# Side-chain choices for a minibinder against a GntR family regulator

How does a small protein cover an oily patch ringed by charges? That is the problem posed by this helical site on a bacterial GntR family transcriptional regulator, where a tyrosine, a leucine and a phenylalanine lie among glutamates and lysines.

Target sequence: MSHDNYSLSARVYNHIRDGILAGTFAKGDELKEKNIGDELGVSRTPVREALRQLELEGLVSIIPNKGAFVEGVSTDDIRDIYEIRALLEGLCARWAATRISDELMAAMEENIYLTEFHEKKGNAKKLLELDNRFHELLYEAGGSKELMRVLKDYHEYVGRVRKVTLGETKRAKNSTHEHKQICEAIKNHDALLAEKCAREHINNSKENMEHLGWENLIK

Starting binder, 64 residues: MTLEERKRRAERALSRVTGNEGLKNLFAEELRRAEASGDDANFSNTIDVIVEIIERFERAQAAQ

In silico complex, binder last:
Amino acid sequence: MSHDNYSLSARVYNHIRDGILAGTFAKGDELKEKNIGDELGVSRTPVREALRQLELEGLVSIIPNKGAFVEGVSTDDIRDIYEIRALLEGLCARWAATRISDELMAAMEENIYLTEFHEKKGNAKKLLELDNRFHELLYEAGGSKELMRVLKDYHEYVGRVRKVTLGETKRAKNSTHEHKQICEAIKNHDALLAEKCAREHINNSKENMEHLGWENLIK
Amino acid sequence: MTLEERKRRAERALSRVTGNEGLKNLFAEELRRAEASGDDANFSNTIDVIVEIIERFERAQAAQ
């Protein structure tokens, strides 16, 4: 690679993907190679590579002789990701119950108390930040770099949906309680309970999204 | 109970969080922020929330 720690294509890919997932690139928007290249200070080649990767993932469609267009996040993909997350976060929690360091355990407990505090104060922005942090701590505590990488990618992929659901008071209270159950199971080294609690937490999130209507969450 | 007495109650609850200085510092920061806001009702409510959380944790630990 002629560039430091990142390929140019990977940097462009992350830029466009983050914009699509955040909604700053809306469905139907044209992604012009020259404009993106100029904005990021790269040639068209890494942009073209990034767009093809995004097309393979379904986030972009490339129409010959017309251009590249944002497809956005698929509701079917989000459903599938939640099914996968439930199983893998369960596995991660099971491993964390036997692997977690004292330092990560303390950090997770701190996160739980702050989450409860901000939930009681109704601070939705802080709740999203603390939810991100809780899952980062859990993924690190699982002790597998590959599992952590996969779970972090999925967690970011569904970030916009998570923001909406955590803004709902009832779901925020239930999520706070579910995080406490996971944390207590891990602290008590109860691997099977930790797995069950983490799996149920993700399934409860999935059910909440189905209740709210998937299309309303993705717009 | 006066606002000063409520503040001391929160400080005593925080002192019982021995062995987890990170949590103690984070809640102390939230108390300082709420006090600095000048909103006495919000500060009083913040005290109550923090005390409740600490006391619930203590009850759960004592049940071990």

All structures and outcomes here come from computation, and none from experiment. Each step makes one or more swaps in the working design, the best binder so far.

## Step 1: Glu30Lys

Q: Glu30, in binder helix 2, lies against target Phe117. Does Glu30Lys improve complementarity at the interface?

A: No, predicted binding worsens greatly, and the swap is dropped. No reliable bound arrangement emerges. Reversing the charge may be costly near the target's lysines.

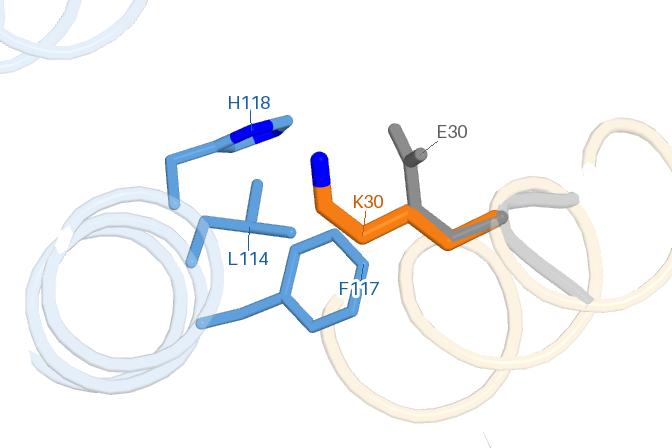
Glu30Lys overlaid on the earlier pose, with the old side chain gray, the new one orange, and target Leu114, Phe117 and His118 blue. In every panel, a dashed line is a polar contact in that particular model; the text goes by what most predictions agree on, which may be fewer bonds.

## Step 2: Ile53Phe

Q: Ile53, in binder helix 3, nestles among target Tyr113, Glu116 and Phe117. Will Ile53Phe let the binder engage more strongly?

A: No, it is expected to engage far less strongly, so isoleucine stays. The binder's placement becomes uncertain, perhaps because a rigid ring is too bulky for this space.

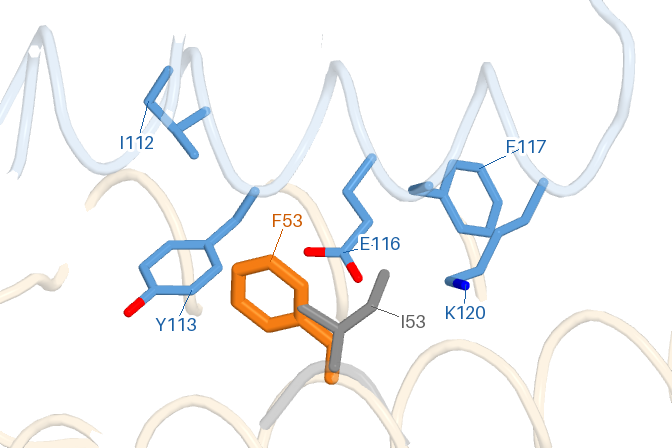
Ile53Phe on the earlier pose, with target Tyr113, Glu116 and Phe117.

## Step 3: Val49Tyr

Q: Val49, in helix 3, touches target Phe117 and Lys120. Does Val49Tyr bring about stronger binding than the working design's?

A: No, modelled binding weakens, and valine stays. Tyrosine's contacts cannot be assigned, but it may crowd a spot that suits a compact side chain.

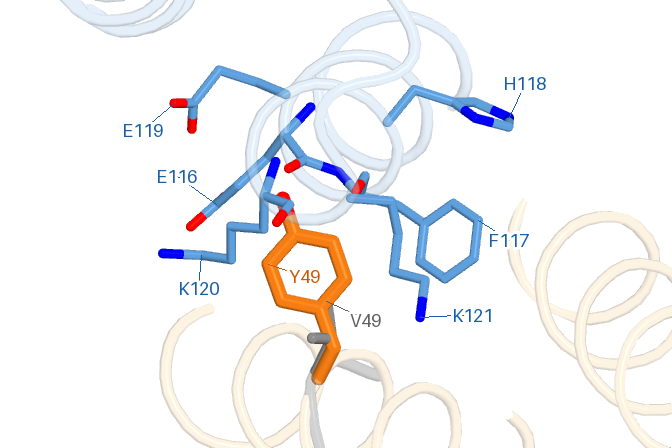
Val49Tyr on the earlier pose, with target Phe117, Lys120 and Lys121.

## Step 4: Leu26Arg, Glu30Lys and Val49Ile

Q: Leu26, in helix 2, rests on target Glu110 and Leu114, while binder Glu30 and Val49 both meet target Phe117. Do Leu26Arg, Glu30Lys and Val49Ile improve the fit?

A: No, computed binding is far worse, with no dependable pose, and all three are discarded. Glu30Lys is damaging alone and could explain this, leaving the other two unjudged.

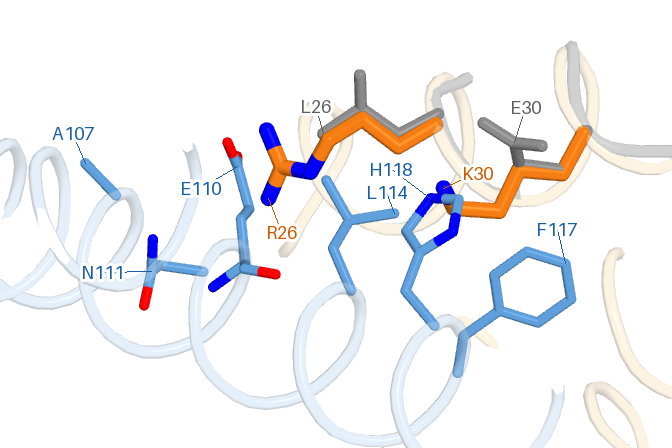
Leu26Arg and Glu30Lys on the earlier pose, with target Glu110, Leu114 and Phe117.

## Step 5: Phe57Ser

Q: Phe57, in helix 3, leans on target Tyr113. Will Phe57Ser let the binder hold on more strongly?

A: No, about as strongly in the prediction, so phenylalanine remains. Serine touches and hydrogen-bonds to target Tyr113, and binder Ile53 gains contact with target Lys120. These gains may offset the missing ring.

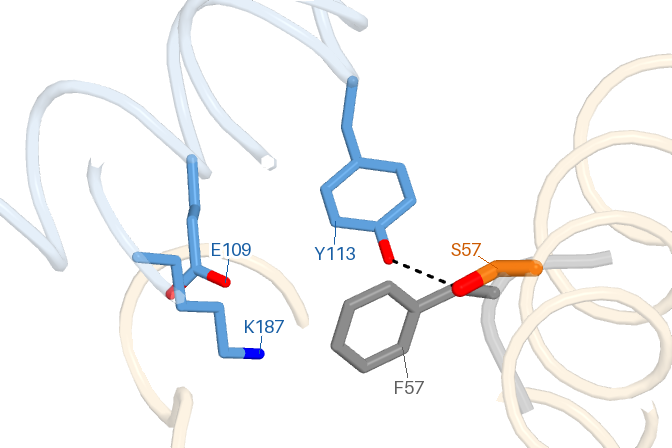
Phe57Ser with target Glu109, Tyr113 and Lys187.

## Step 6: Glu52Ala

Q: Glu52, in helix 3, forms a salt bridge with target Lys120. Does Glu52Ala produce stronger binding?

A: No, predicted binding weakens, and glutamate is retained. The complex is uncertain, but alanine cannot pair with a charge, so the lost bridge is the likely cost.

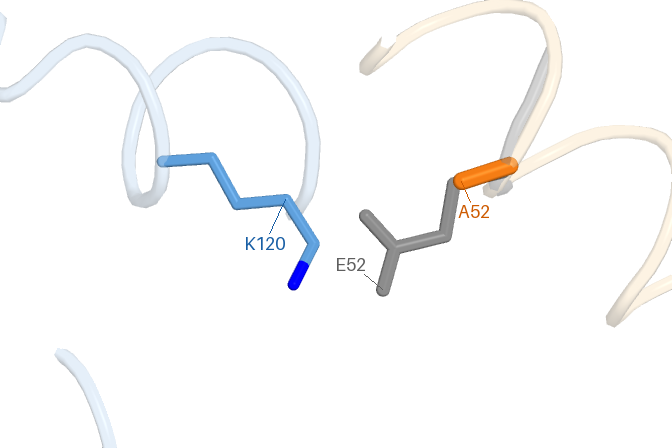
Glu52Ala on the earlier pose, with target Lys120.

## Step 7: Ile53Leu

Q: Binder Ile53 sits against target Tyr113, Glu116 and Phe117. Does Ile53Leu improve complementarity?

A: Yes, modelled binding improves greatly, and this becomes the working design. Leucine touches target Glu116, Phe117 and Lys120, while binder Phe27 loses contact with target Phe117. The two isomers are equal in size, so shape probably matters: leucine branches farther from the backbone and generally suits a helix better.

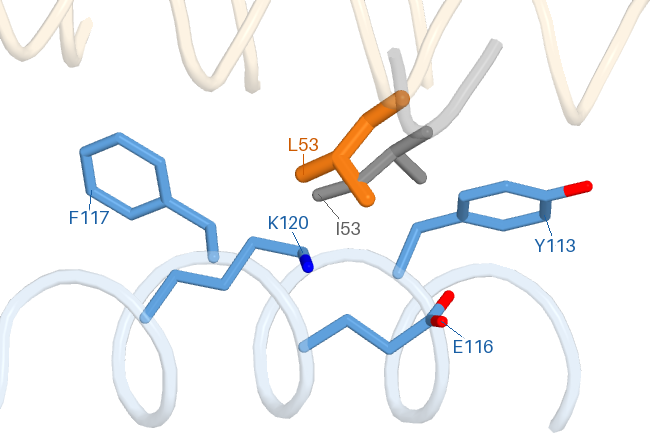
Ile53Leu with target Tyr113, Glu116, Phe117 and Lys120.

## Step 8: Leu14Ile, Leu26Phe and Gln64Asn

Q: Leu14, in helix 1, has no steady target contact; Leu26 meets target Glu110 and Leu114; the terminal Gln64 grazes target Lys187. Will Leu14Ile, Leu26Phe and Gln64Asn let the binder engage more strongly?

A: Yes, more strongly by computation, and all three join the working design. Phe26 covers target Leu114 and Phe117, while the other two positions make no new contacts. Binder Phe27 leaves target Tyr113, and binder Leu53 leaves target Lys120. The new aromatic contact is a plausible cause, though no variant isolates it.

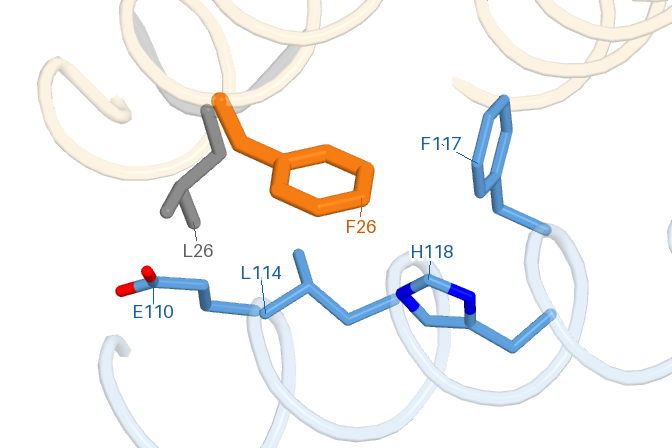
Leu26Phe with target Glu110, Leu114, Phe117 and His118.

## Step 9: Asn42Arg, Leu53Tyr and Arg56Leu

Q: Along helix 3, Asn42 hydrogen-bonds to target Lys121, Leu53 touches target Glu116 and Phe117, and Arg56 forms a salt bridge with that glutamate. Do Asn42Arg, Leu53Tyr and Arg56Leu bring about stronger binding?

A: No, expected binding weakens sharply, and none is kept. The binder has no clear placement. Charge repulsion at 42, crowding at 53 and a missing bridge at 56 could each contribute.

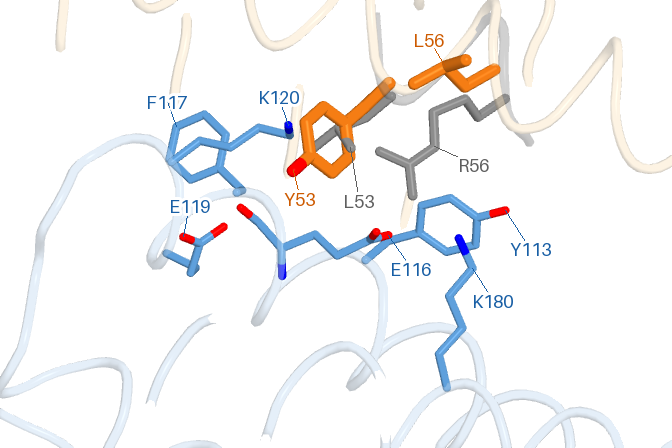
Leu53Tyr and Arg56Leu on the earlier pose, with target Tyr113, Glu116 and Phe117.

## Step 10: Phe26Leu, Leu53Phe and Arg56Ala

Q: Binder Phe26 and Leu53 both contact target Phe117, and Arg56 pairs with target Glu116. Do Phe26Leu, Leu53Phe and Arg56Ala make the surfaces match better?

A: No, predicted binding is far worse, and the working design stands. The contacts are unresolved. Step 2 casts suspicion on the ring at 53, but the other swaps may add to the loss.

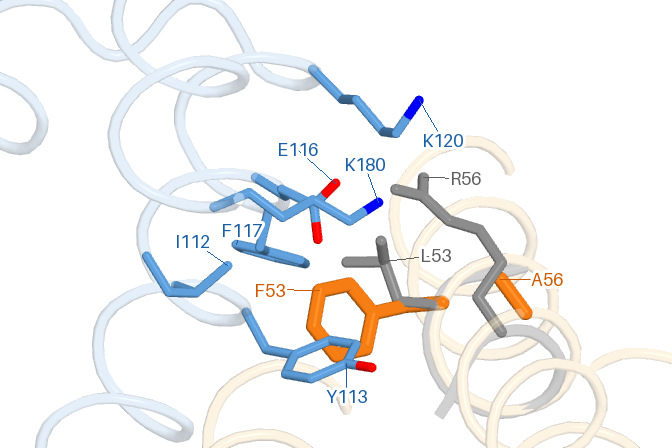
Leu53Phe and Arg56Ala on the earlier pose, with target Tyr113, Glu116 and Phe117.

## Step 11: Phe26Trp

Q: Binder Phe26 lies across target Leu114 and Phe117. Will Phe26Trp let the binder grip more strongly?

A: No, far less strongly in the model, so phenylalanine stays. Tryptophan reaches the same two residues, but binder Ile50 loses target Phe117, and binder Asn42 loses its backbone hydrogen bond to target Lys121. The larger ring may nudge helix 3 out of position.

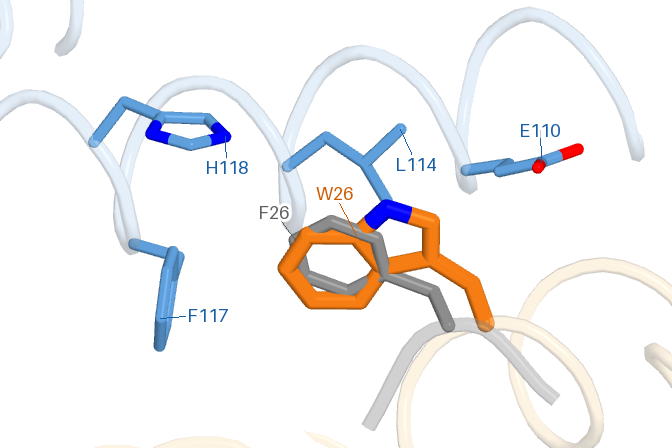
Phe26Trp with target Glu110, Leu114, Phe117 and His118.

## Step 12: Ile54Ala

Q: Ile54, in helix 3, makes no lasting contact with the target. Does Ile54Ala give stronger binding than the working design's?

A: Yes, stronger binding is predicted, and the swap is carried forward. Alanine has no steady target contact either, so direct contacts do not explain the gain. It may favor the helix or let its neighbors settle differently.

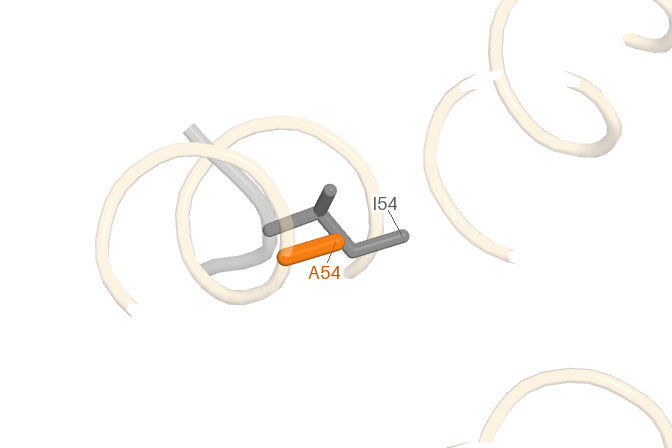
Ile54Ala, with no target residue close enough to draw.

## Step 13: Leu23Ala, Glu52Tyr and Arg56Trp

Q: Leu23, in helix 2, touches target Tyr113, while binder Glu52 and Arg56 pair with target Lys120 and Glu116, respectively. Do Leu23Ala, Glu52Tyr and Arg56Trp improve complementarity?

A: No, computed binding worsens greatly, and the set is dropped. No trustworthy complex appears. Giving up two salt bridges while trimming a nonpolar contact probably costs too much, though the shares are unknown.

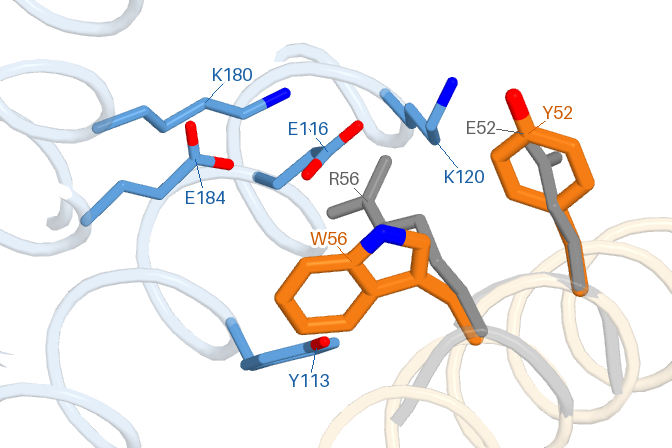
Arg56Trp and Glu52Tyr on the earlier pose, with target Glu116, Lys120 and Lys180.

## Step 14: Thr18Arg, Phe26Ile and Leu53Ile

Q: Thr18, in a binder loop, has no steady target partner. Phe26 now touches target Leu114, Phe117 and His118, and Leu53 touches target Tyr113, Glu116 and Phe117. Will Thr18Arg, Phe26Ile and Leu53Ile let the binder engage more strongly?

A: No, it is predicted to engage far less strongly, and none is adopted. The pose is doubtful. Undoing step 7 probably hurts, and losing the ring at 26 may too; arginine's part is unknown.

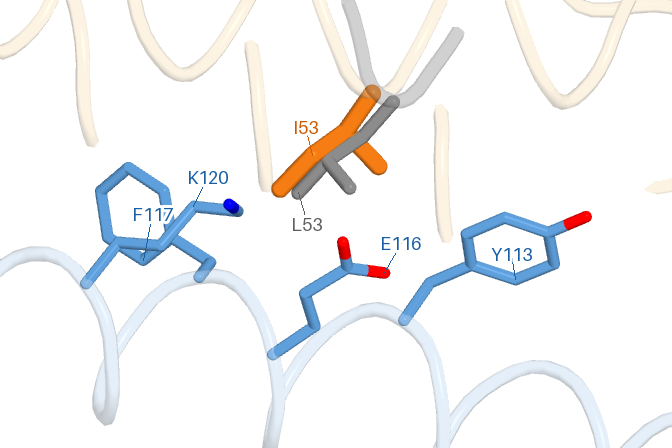
Leu53Ile with target Tyr113, Glu116, Phe117 and Lys120.

## Step 15: Glu30Leu, Glu52Lys and Arg56Leu

Q: Binder Glu30 rests against target Phe117, while Glu52 and Arg56 bridge to target Lys120 and Glu116. Do Glu30Leu, Glu52Lys and Arg56Leu bring about stronger binding?

A: No, modelled binding falls steeply, leaving the working design unchanged. The new contacts are uncertain, but both bridges are presumably lost, and binder Lys52 may repel target Lys120.

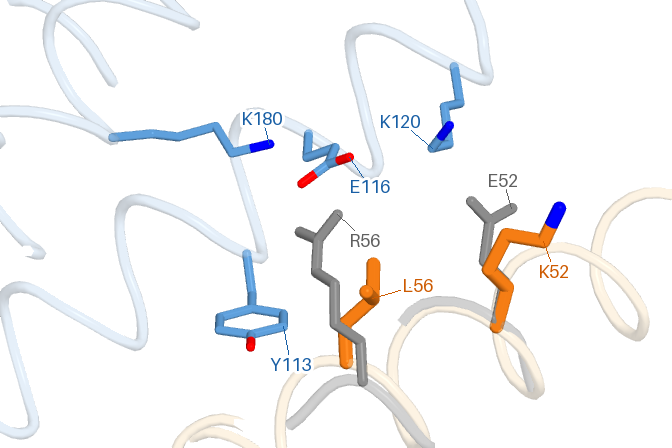
Arg56Leu and Glu52Lys on the earlier pose, with target Glu116, Lys120 and Lys180.

## What this target wants from a binder

The best design comes from step 12 and carries Leu14Ile, Leu26Phe, Ile53Leu, Ile54Ala and Gln64Asn. Its predicted binding is far better than the starting binder's, and its interface is modelled with confidence.

Final sequence: MTLEERKRRAERAISRVTGNEGLKNFFAEELRRAEASGDDANFSNTIDVIVELAERFERAQAAN

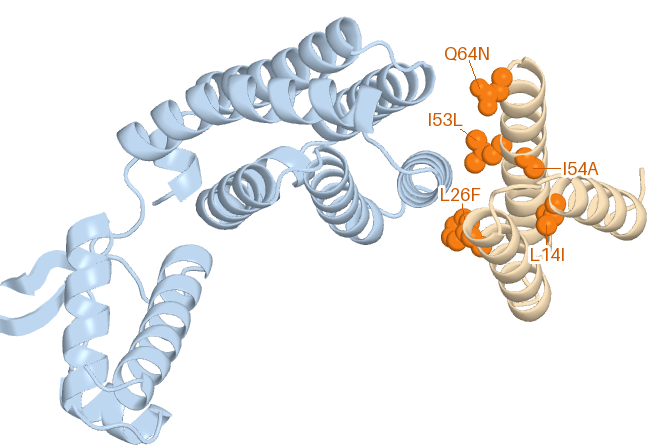
The whole final complex, with the target pale blue, the binder pale orange, and side chains that differ from the start as orange spheres.

The predictions favor closely fitted nonpolar side chains around target Tyr113, Leu114 and Phe117. On the binder, that means leucine at 53, a compact valine at 49 and probably phenylalanine at 26, supported by Leu23 and Ile50. Position 57 accepts serine as well as phenylalanine, and alanine is preferred to isoleucine at 54, off the contact surface.

Around this patch, the favored design pairs binder Glu52 with target Lys120 and binder Arg56 with target Glu116, although only the first pair is tested alone. Binder Asn42, Asn45 and Thr46 offer hydrogen bonds to target Lys121.

The predictions argue against aromatic rings at binder positions 49 and 53, tryptophan at 26, lysine at 30, and removing the negative charge at 52.